# Substitutions in a nanobody against a bacterial isochorismatase-like protein

The target, a bacterial isochorismatase-like domain-containing protein: MKKALIVIDVQNDYFEGGKYPLHKPQEALHQINRLEAYFKKIQQPIIYVQHINLMKGASFFEVNTSGVELHHDLNIGSKAIIIEKQYPNSFFKTNLLEILKNHAIEALVITGMMTHMCIDSTTRAAKEHGFNNLLIHDATATRDLVSADGKKVLATDVQTAYLWALMNFSQILSTNEFLENE

The starting nanobody (VHH): DVQLVESGGGLVQAGGSLRLSCAASGFTFSDYTMYWGRQAPGKGREWVSGISYTGYTKAYASSVKGRFTISRDNAKNTLYLQMNNLKPEDTALYYCVKSPYPEDGIYRDVDELGYWGQGTQVTVSS

A model of the two together, with the target as the first chain:
Amino acid sequence: MKKALIVIDVQNDYFEGGKYPLHKPQEALHQINRLEAYFKKIQQPIIYVQHINLMKGASFFEVNTSGVELHHDLNIGSKAIIIEKQYPNSFFKTNLLEILKNHAIEALVITGMMTHMCIDSTTRAAKEHGFNNLLIHDATATRDLVSADGKKVLATDVQTAYLWALMNFSQILSTNEFLENE
Amino acid sequence: DVQLVESGGGLVQAGGSLRLSCAASGFTFSDYTMYWGRQAPGKGREWVSGISYTGYTKAYASSVKGRFTISRDNAKNTLYLQMNNLKPEDTALYYCVKSPYPEDGIYRDVDELGYWGQGTQVTVSS
Repeated sequence: MKKALIVIDVQNDYFEGGKYPLHKPQEALHQINRLEAYFKKIQQPIIYVQHINLMKGASFFEVNTSGVELHHDLNIGSKAIIIEKQYPNSFFKTNLLEILKNHAIEALVITGMMTHMCIDSTTRAAKEHGFNNLLIHDATATRDLVSADGKKVLATDVQTAYLWALMNFSQILSTNEFLENE
Repeated sequence: DVQLVESGGGLVQAGGSLRLSCAASGFTFSDYTMYWGRQAPGKGREWVSGISYTGYTKAYASSVKGRFTISRDNAKNTLYLQMNNLKPEDTALYYCVKSPYPEDGIYRDVDELGYWGQGTQVTVSS
């Protein structure tokens, strides 16, 4: 089964010193680096999705800032493809589907940020397009959320809830489980 | 007919600067990802930089990041490469490259970039 690694929104604003730091984003990045090495070894596509907020003064990922750039510790190689998006769903108003079809991709290895937003929407859309999804849960990250009435939902609880729901749209694996089964 | 006409090359001393231009015609420039590639004497083609069709996303080879800046002016159908702090190893024929499909991503593999222009020579002396 021909696979592509999809690295969603791993950008400087989600990390320490950025405008929207996540819960333990570096741990997810470390797993992504392992997956990058594997996909480079098997010479399969790695697609980086860069979210760009076009509104001047945007709270994060503002166009033409250092915060919007793909994280400097990503190992972007010669087989990489970089696409931009303005919506959570990586397929919406992008050429992602055409790229995947042109490379005869059958399975998506899904990583990146945030678990409850861009990962969620992209995973569901990929299932609708007929792809076999492998969501690598320890290569994703999210943040604490606050409800309308002020109650805090911890990032770990957000992660657990969204991964549970996404089992209906994707196989869920750790990085180790994925690499051991290859 | 797709035409890509590079200009701005020349002889420059190490540490100097040049600005390359590429005048594009025969297609809707604002629909296509564009690249700069180069070929040094006796070597294969090398990916240098890419810019998305919108201009919002830019990518650079590690050998030029921080020294080179890609830009585009969609109103003038022109691609640019600002090259600062030039080194002798930057000596090459520099090519403007048009992606094969509209609204495509930025590719980094020289074999997937698309249509290459004629090139403009950049020579950096020590």

Residues are numbered sequentially along each chain, without an antibody numbering scheme.

The site centres on a target strand, A80 to E84, with nearby loops and the helix residues N95 and H103. The nanobody's CDR2 loop hydrogen-bonds to target E84 and packs against I52, L54 and V63. Its CDR3 loop makes backbone hydrogen bonds with target S78, I82 and N95, and side-chain contacts including I76, K79, I81 and H103.

All structures here, and all verdicts on binding, come from computation rather than measurement. Each step changes the nanobody and compares it with the parent, the best design so far.

## Step 1: E103→P/D109→Y

What do proline and tyrosine do in place of these CDR3 acids?

Prediction: The variant scores far below the parent and is set aside. In the parent, E103's backbone hydrogen-bonds to target N95, while D109 pairs its backbone with S78 and forms a salt bridge with K79. The variant has no reliable pose. Proline constrains the backbone and tyrosine removes the charge, so either could be responsible.

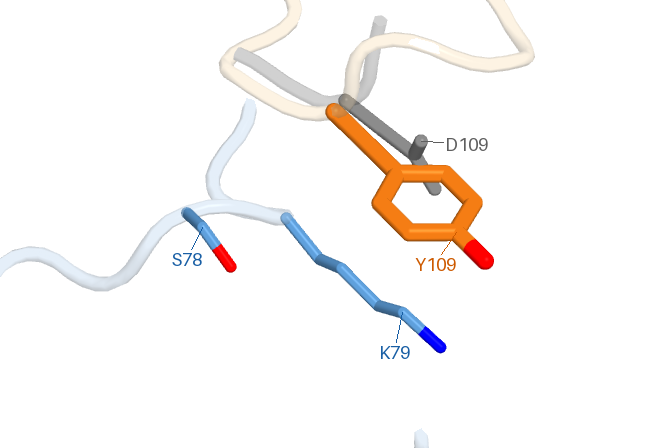
D109→Y beside target S78 and K79, with the old side chain gray, the new one orange and target residues blue. Dashes in these pictures mark polar contacts in a single prediction; the discussion ignores those that don't recur across predictions.

## Step 2: G105→D/I106→F

How do larger side chains fare in the middle of CDR3?

Prediction: Binding is predicted to weaken sharply, and the parent stays. G105 lies lightly against target I81, I82, I83 and I99, and I106 pairs its backbone with I82. No dependable complex emerges after the change. Aspartate may sit badly among those isoleucines, though phenylalanine's bulk could also interfere.

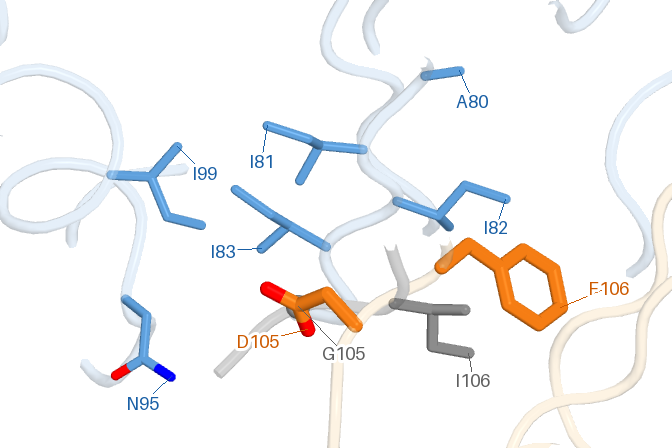
G105→D/I106→F near target A80 to I83, N95 and I99.

## Step 3: T57→R

What follows from arginine at this CDR2 position?

Prediction: The substitution is predicted to be strongly deleterious and is dropped. T57 packs against target E84 and hydrogen-bonds to it through both backbone and side chain. Arginine could in principle pair with glutamate, yet the model cannot place this variant with confidence. The position probably needs a short side chain.

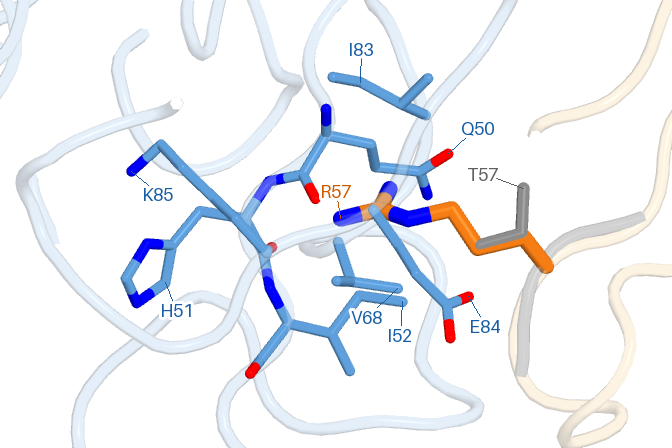
T57→R laid onto the parent's pose, near target Q50, I52 and E84.

## Step 4: D104→G

Does removing this CDR3 side chain matter?

Prediction: The variant ranks lower, so D104 stays. Aspartate grazes target N95 and I99, whereas glycine grazes only N95. So small a contact change explains little, though glycine may also loosen the loop.

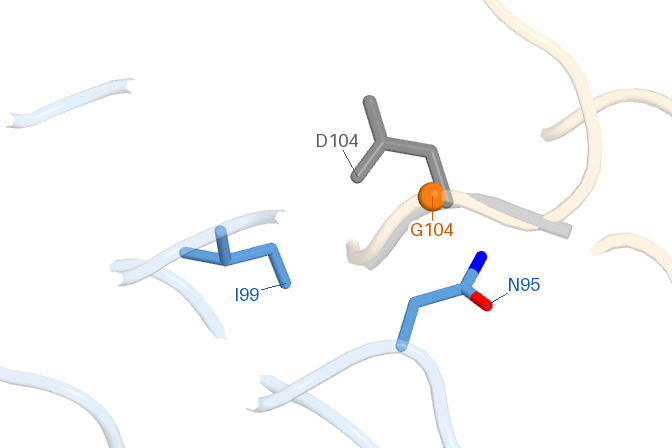
D104→G beside target N95 and I99.

## Step 5: T57→S/R108→H

How does a smaller side chain in each loop compare?

Prediction: The pair scores above the parent and is carried forward. S57 gives up threonine's packing on target E84, but keeps the hydrogen bonds and adds one to Q50. R108 packed against target I76 and S78. H108 also packs against A80 and I82 and hydrogen-bonds to A80's backbone, including through its own backbone. The compact ring seems to suit the strand edge, but either substitution could supply the gain.

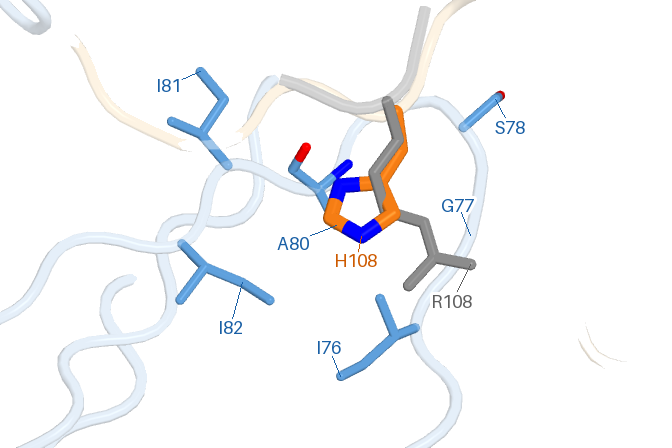
R108→H near target I76, S78, A80 and I82.

## Step 6: G105→A/I106→V

What happens when one CDR3 residue gains a carbon and its neighbour loses one?

Prediction: The design ranks far lower and is discarded. The parent has G105 against the target's isoleucines and I106 paired with I82, but the variant finds no trustworthy pose. Valine can make the same backbone bond as isoleucine, so suspicion falls on alanine. Position 105 may lack room for a methyl group or need glycine's backbone angles, although neither substitution is tested alone.

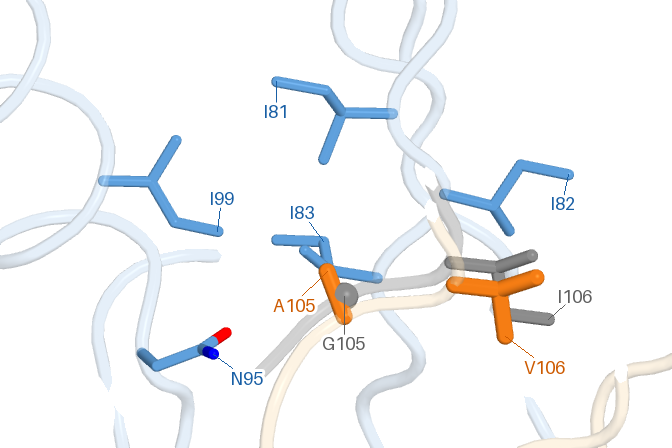
G105→A/I106→V beside target I81 to I83, N95 and I99.

## Step 7: Y101→D

What does exchanging a CDR3 aromatic ring for an acid do?

Prediction: The change is predicted to be beneficial, and D101 joins the parent. Neither residue makes a lasting contact with the target, so the contacts do not explain the gain. An effect on loop shape is possible.

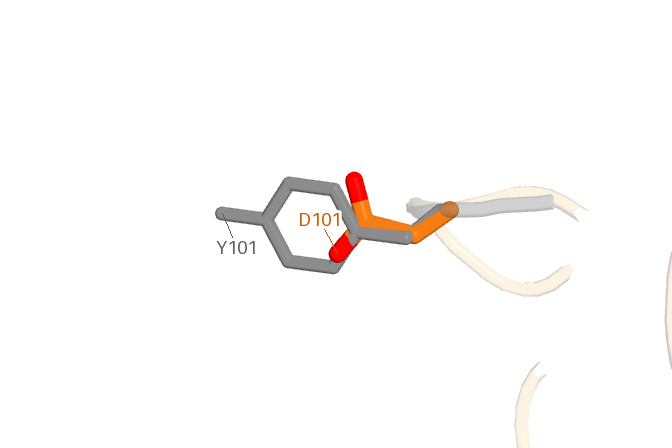
Y101→D, with no target residue close enough to draw.

## Step 8: D104→Q/H108→R

How does CDR3 respond to glutamine and the return of arginine?

Prediction: This variant scores far below the parent, which is retained. In the current parent, D104 hydrogen-bonds to target N95, a residue that Q104 only brushes. R108 keeps the backbone pairing with target A80 and the packing on S78, but loses histidine's other bond to A80 and its packing on I76, A80 and I82. Nanobody Y107 also loses its packing on target H103. These scattered losses suggest a less well seated loop.

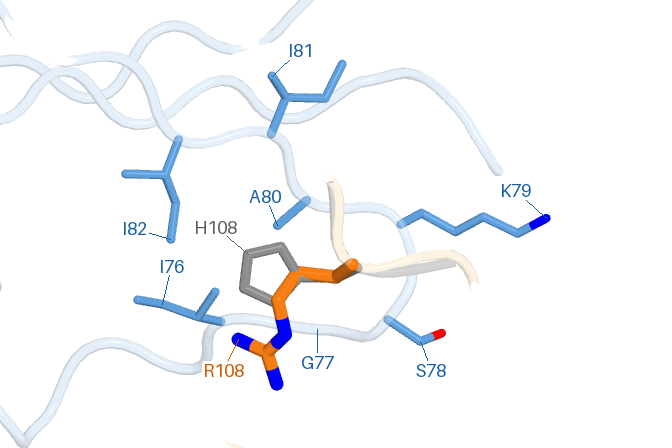
H108→R along target residues I76 to I82.

## Step 9: P100→N/E103→K

What comes of replacing a proline and reversing a charge in CDR3?

Prediction: Together they are predicted to strengthen binding, and both are kept. Position 100 has no persistent target contact before or after. E103's backbone bond to target N95 gives way to a faint contact from K103, so the contacts do not account for the improvement. Loop flexibility or overall charge may contribute.

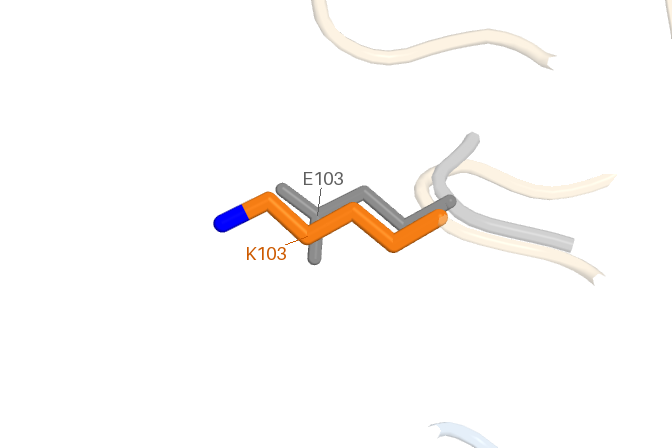
E103→K, with no target residue near enough to show.

## Step 10: Y56→R/I106→V

How do arginine in CDR2 and valine in CDR3 perform together?

Prediction: The pair ranks lower and is not adopted. Like Y56, R56 packs against target I52, L54 and V63, and it turns the packing on E84 into a salt bridge. However, nanobody S52 and S57 lose their hydrogen bonds to E84, and T54 loses its packing there. The salt bridge may come at the expense of that network. V106 preserves the backbone pairing with target I82, which adds to the suspicion of alanine in step 6.

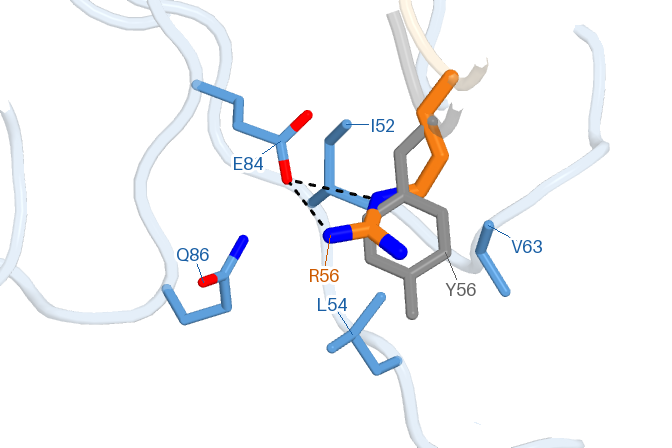
Y56→R near target I52, L54, V63, E84 and Q86.

## Step 11: H108→R/D109→N

What if arginine at 108 accompanies a neutral amide at 109?

Prediction: Weaker binding is predicted, so the parent stands. R108 retains most of histidine's contacts but loses the packing on target I82 and the additional bond to A80. N109 keeps the backbone pairing with target S78, but without a charge it cannot form the salt bridge to K79. Both losses plausibly contribute.

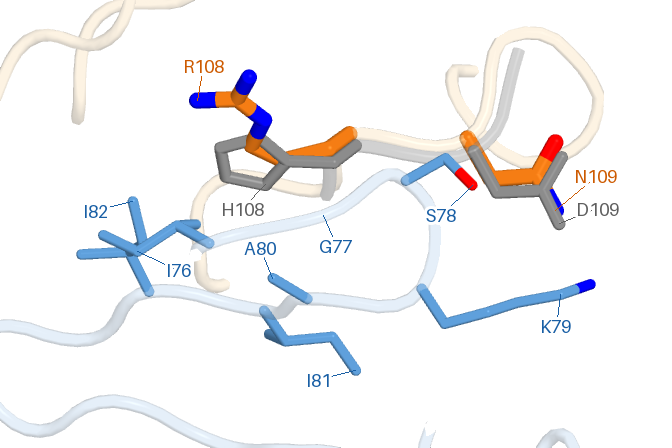
H108→R/D109→N beside target I76 to I82, including K79.

## Step 12: T54→Y/I106→D

What is the effect of a ring in CDR2 and an acid in CDR3?

Prediction: The combination is predicted to be highly deleterious and is left behind. T54 hydrogen-bonds to and packs against target E84, and I106 pairs with I82. The variant cannot be positioned reliably. Tyrosine may crowd E84, or aspartate, a poor strand former, may upset the backbone pairing.

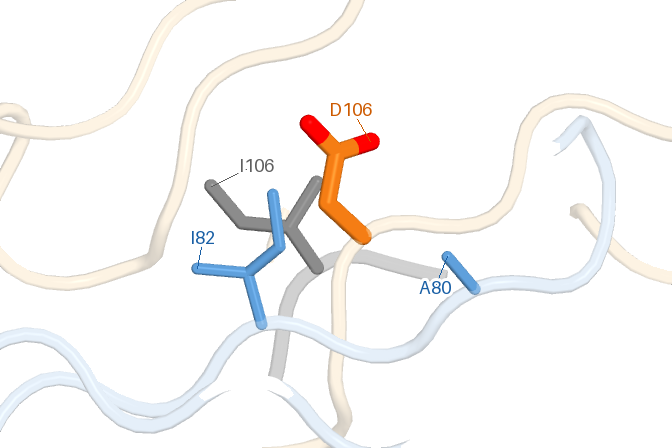
I106→D beside target A80 and I82.

## Step 13: P102→N

Does asparagine in place of this CDR3 proline make a difference?

Prediction: The substitution is predicted to be roughly neutral, and the parent keeps P102. Both residues make only marginal contact with target N95, suggesting that proline's rigidity is not essential here.

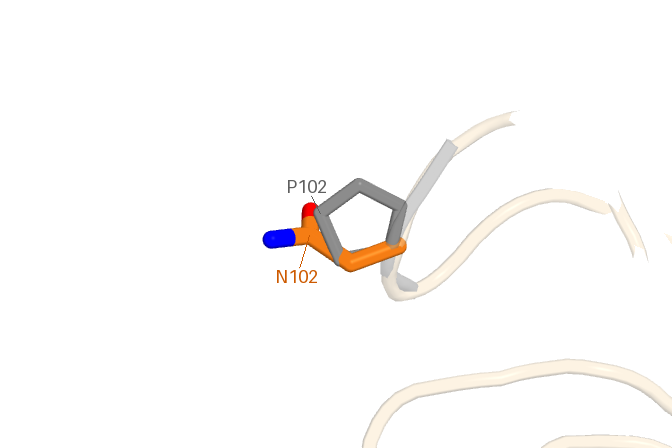
P102→N, with no target residue within drawing range.

## Step 14: Y56→I

How does a branched hydrophobic side chain compare with tyrosine in CDR2?

Prediction: Isoleucine scores below tyrosine, so Y56 remains. I56 still packs against target I52 and V63 but no longer reaches L54 or E84. Nanobody S57 gains packing on E84 while T54 loses it. Tyrosine's broad ring probably covers this patch better.

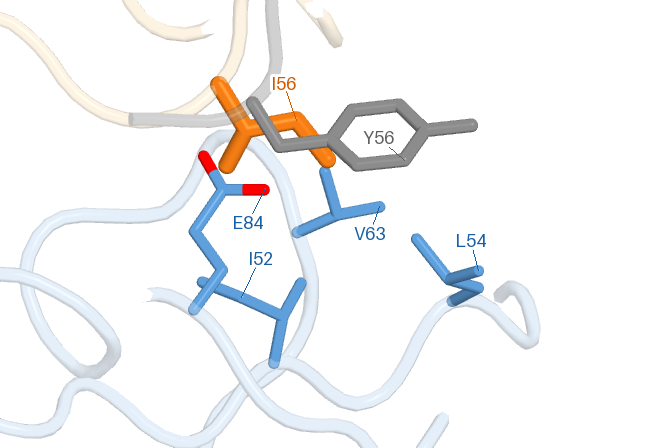
Y56→I near target I52, L54, V63 and E84.

## Step 15: S57→P/D104→I

What happens when two polar residues become nonpolar?

Prediction: The variant ranks far lower and is not kept. S57 hydrogen-bonds to target Q50 and E84, and D104 to N95. Neither new side chain can make such bonds, and no convincing pose results. Either loss could explain this, as could proline's constraint on CDR2.

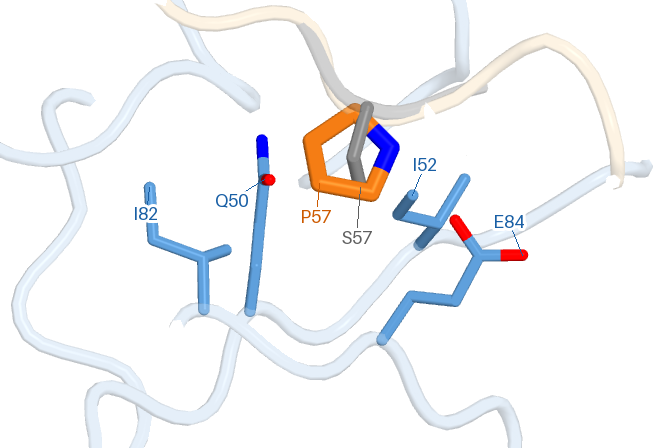
S57→P laid onto the parent's pose, near target Q50, I52, I82 and E84.

## The resulting design

The best design overall comes from step 9 and carries T57→S/P100→N/Y101→D/E103→K/R108→H. It ranks far higher than the start, and its interface is confidently modelled.

Its sequence: DVQLVESGGGLVQAGGSLRLSCAASGFTFSDYTMYWGRQAPGKGREWVSGISYTGYSKAYASSVKGRFTISRDNAKNTLYLQMNNLKPEDTALYYCVKSNDPKDGIYHDVDELGYWGQGTQVTVSS

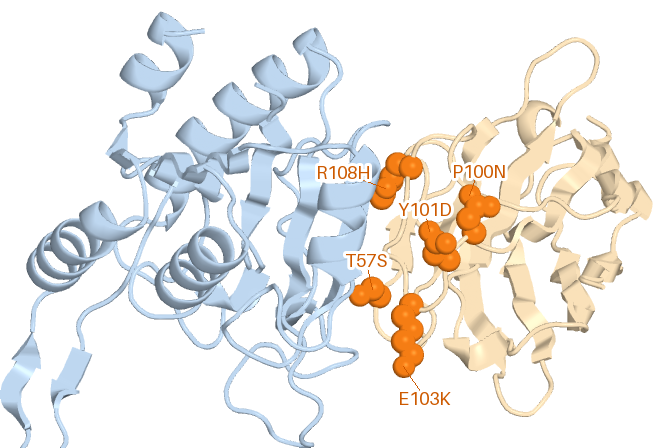
The whole final complex, with the target pale blue, the nanobody pale orange and side chains that differ from the start as orange spheres.

## What this target wants from a binder

In CDR2, the predictions favor small hydroxyl side chains around target E84: S52, T54 and S57, the last also reaching Q50. Beside them, they favor the broad ring of Y56 over target I52, L54 and V63.

In CDR3, they favor backbone pairing from I106, H108 and D109 to target I82, A80 and S78, with glycine at 105. The preferred side chains are a compact polar ring at 108 and acids at 104 and 109, facing target N95 and K79. Y107 packs against target I81 and H103, and E112 hydrogen-bonds to H103, though neither was varied. Nanobody positions 100 to 103 contact the target little, yet changes there can improve the ranking.

The predictions argue against arginine at 57, isoleucine at 56 and glycine at 104. On the weaker evidence of paired substitutions, they also discourage enlarging 54 or 105, arginine at 56 or 108, proline at 57 or 103, aspartate at 106 and removing the charge at 109.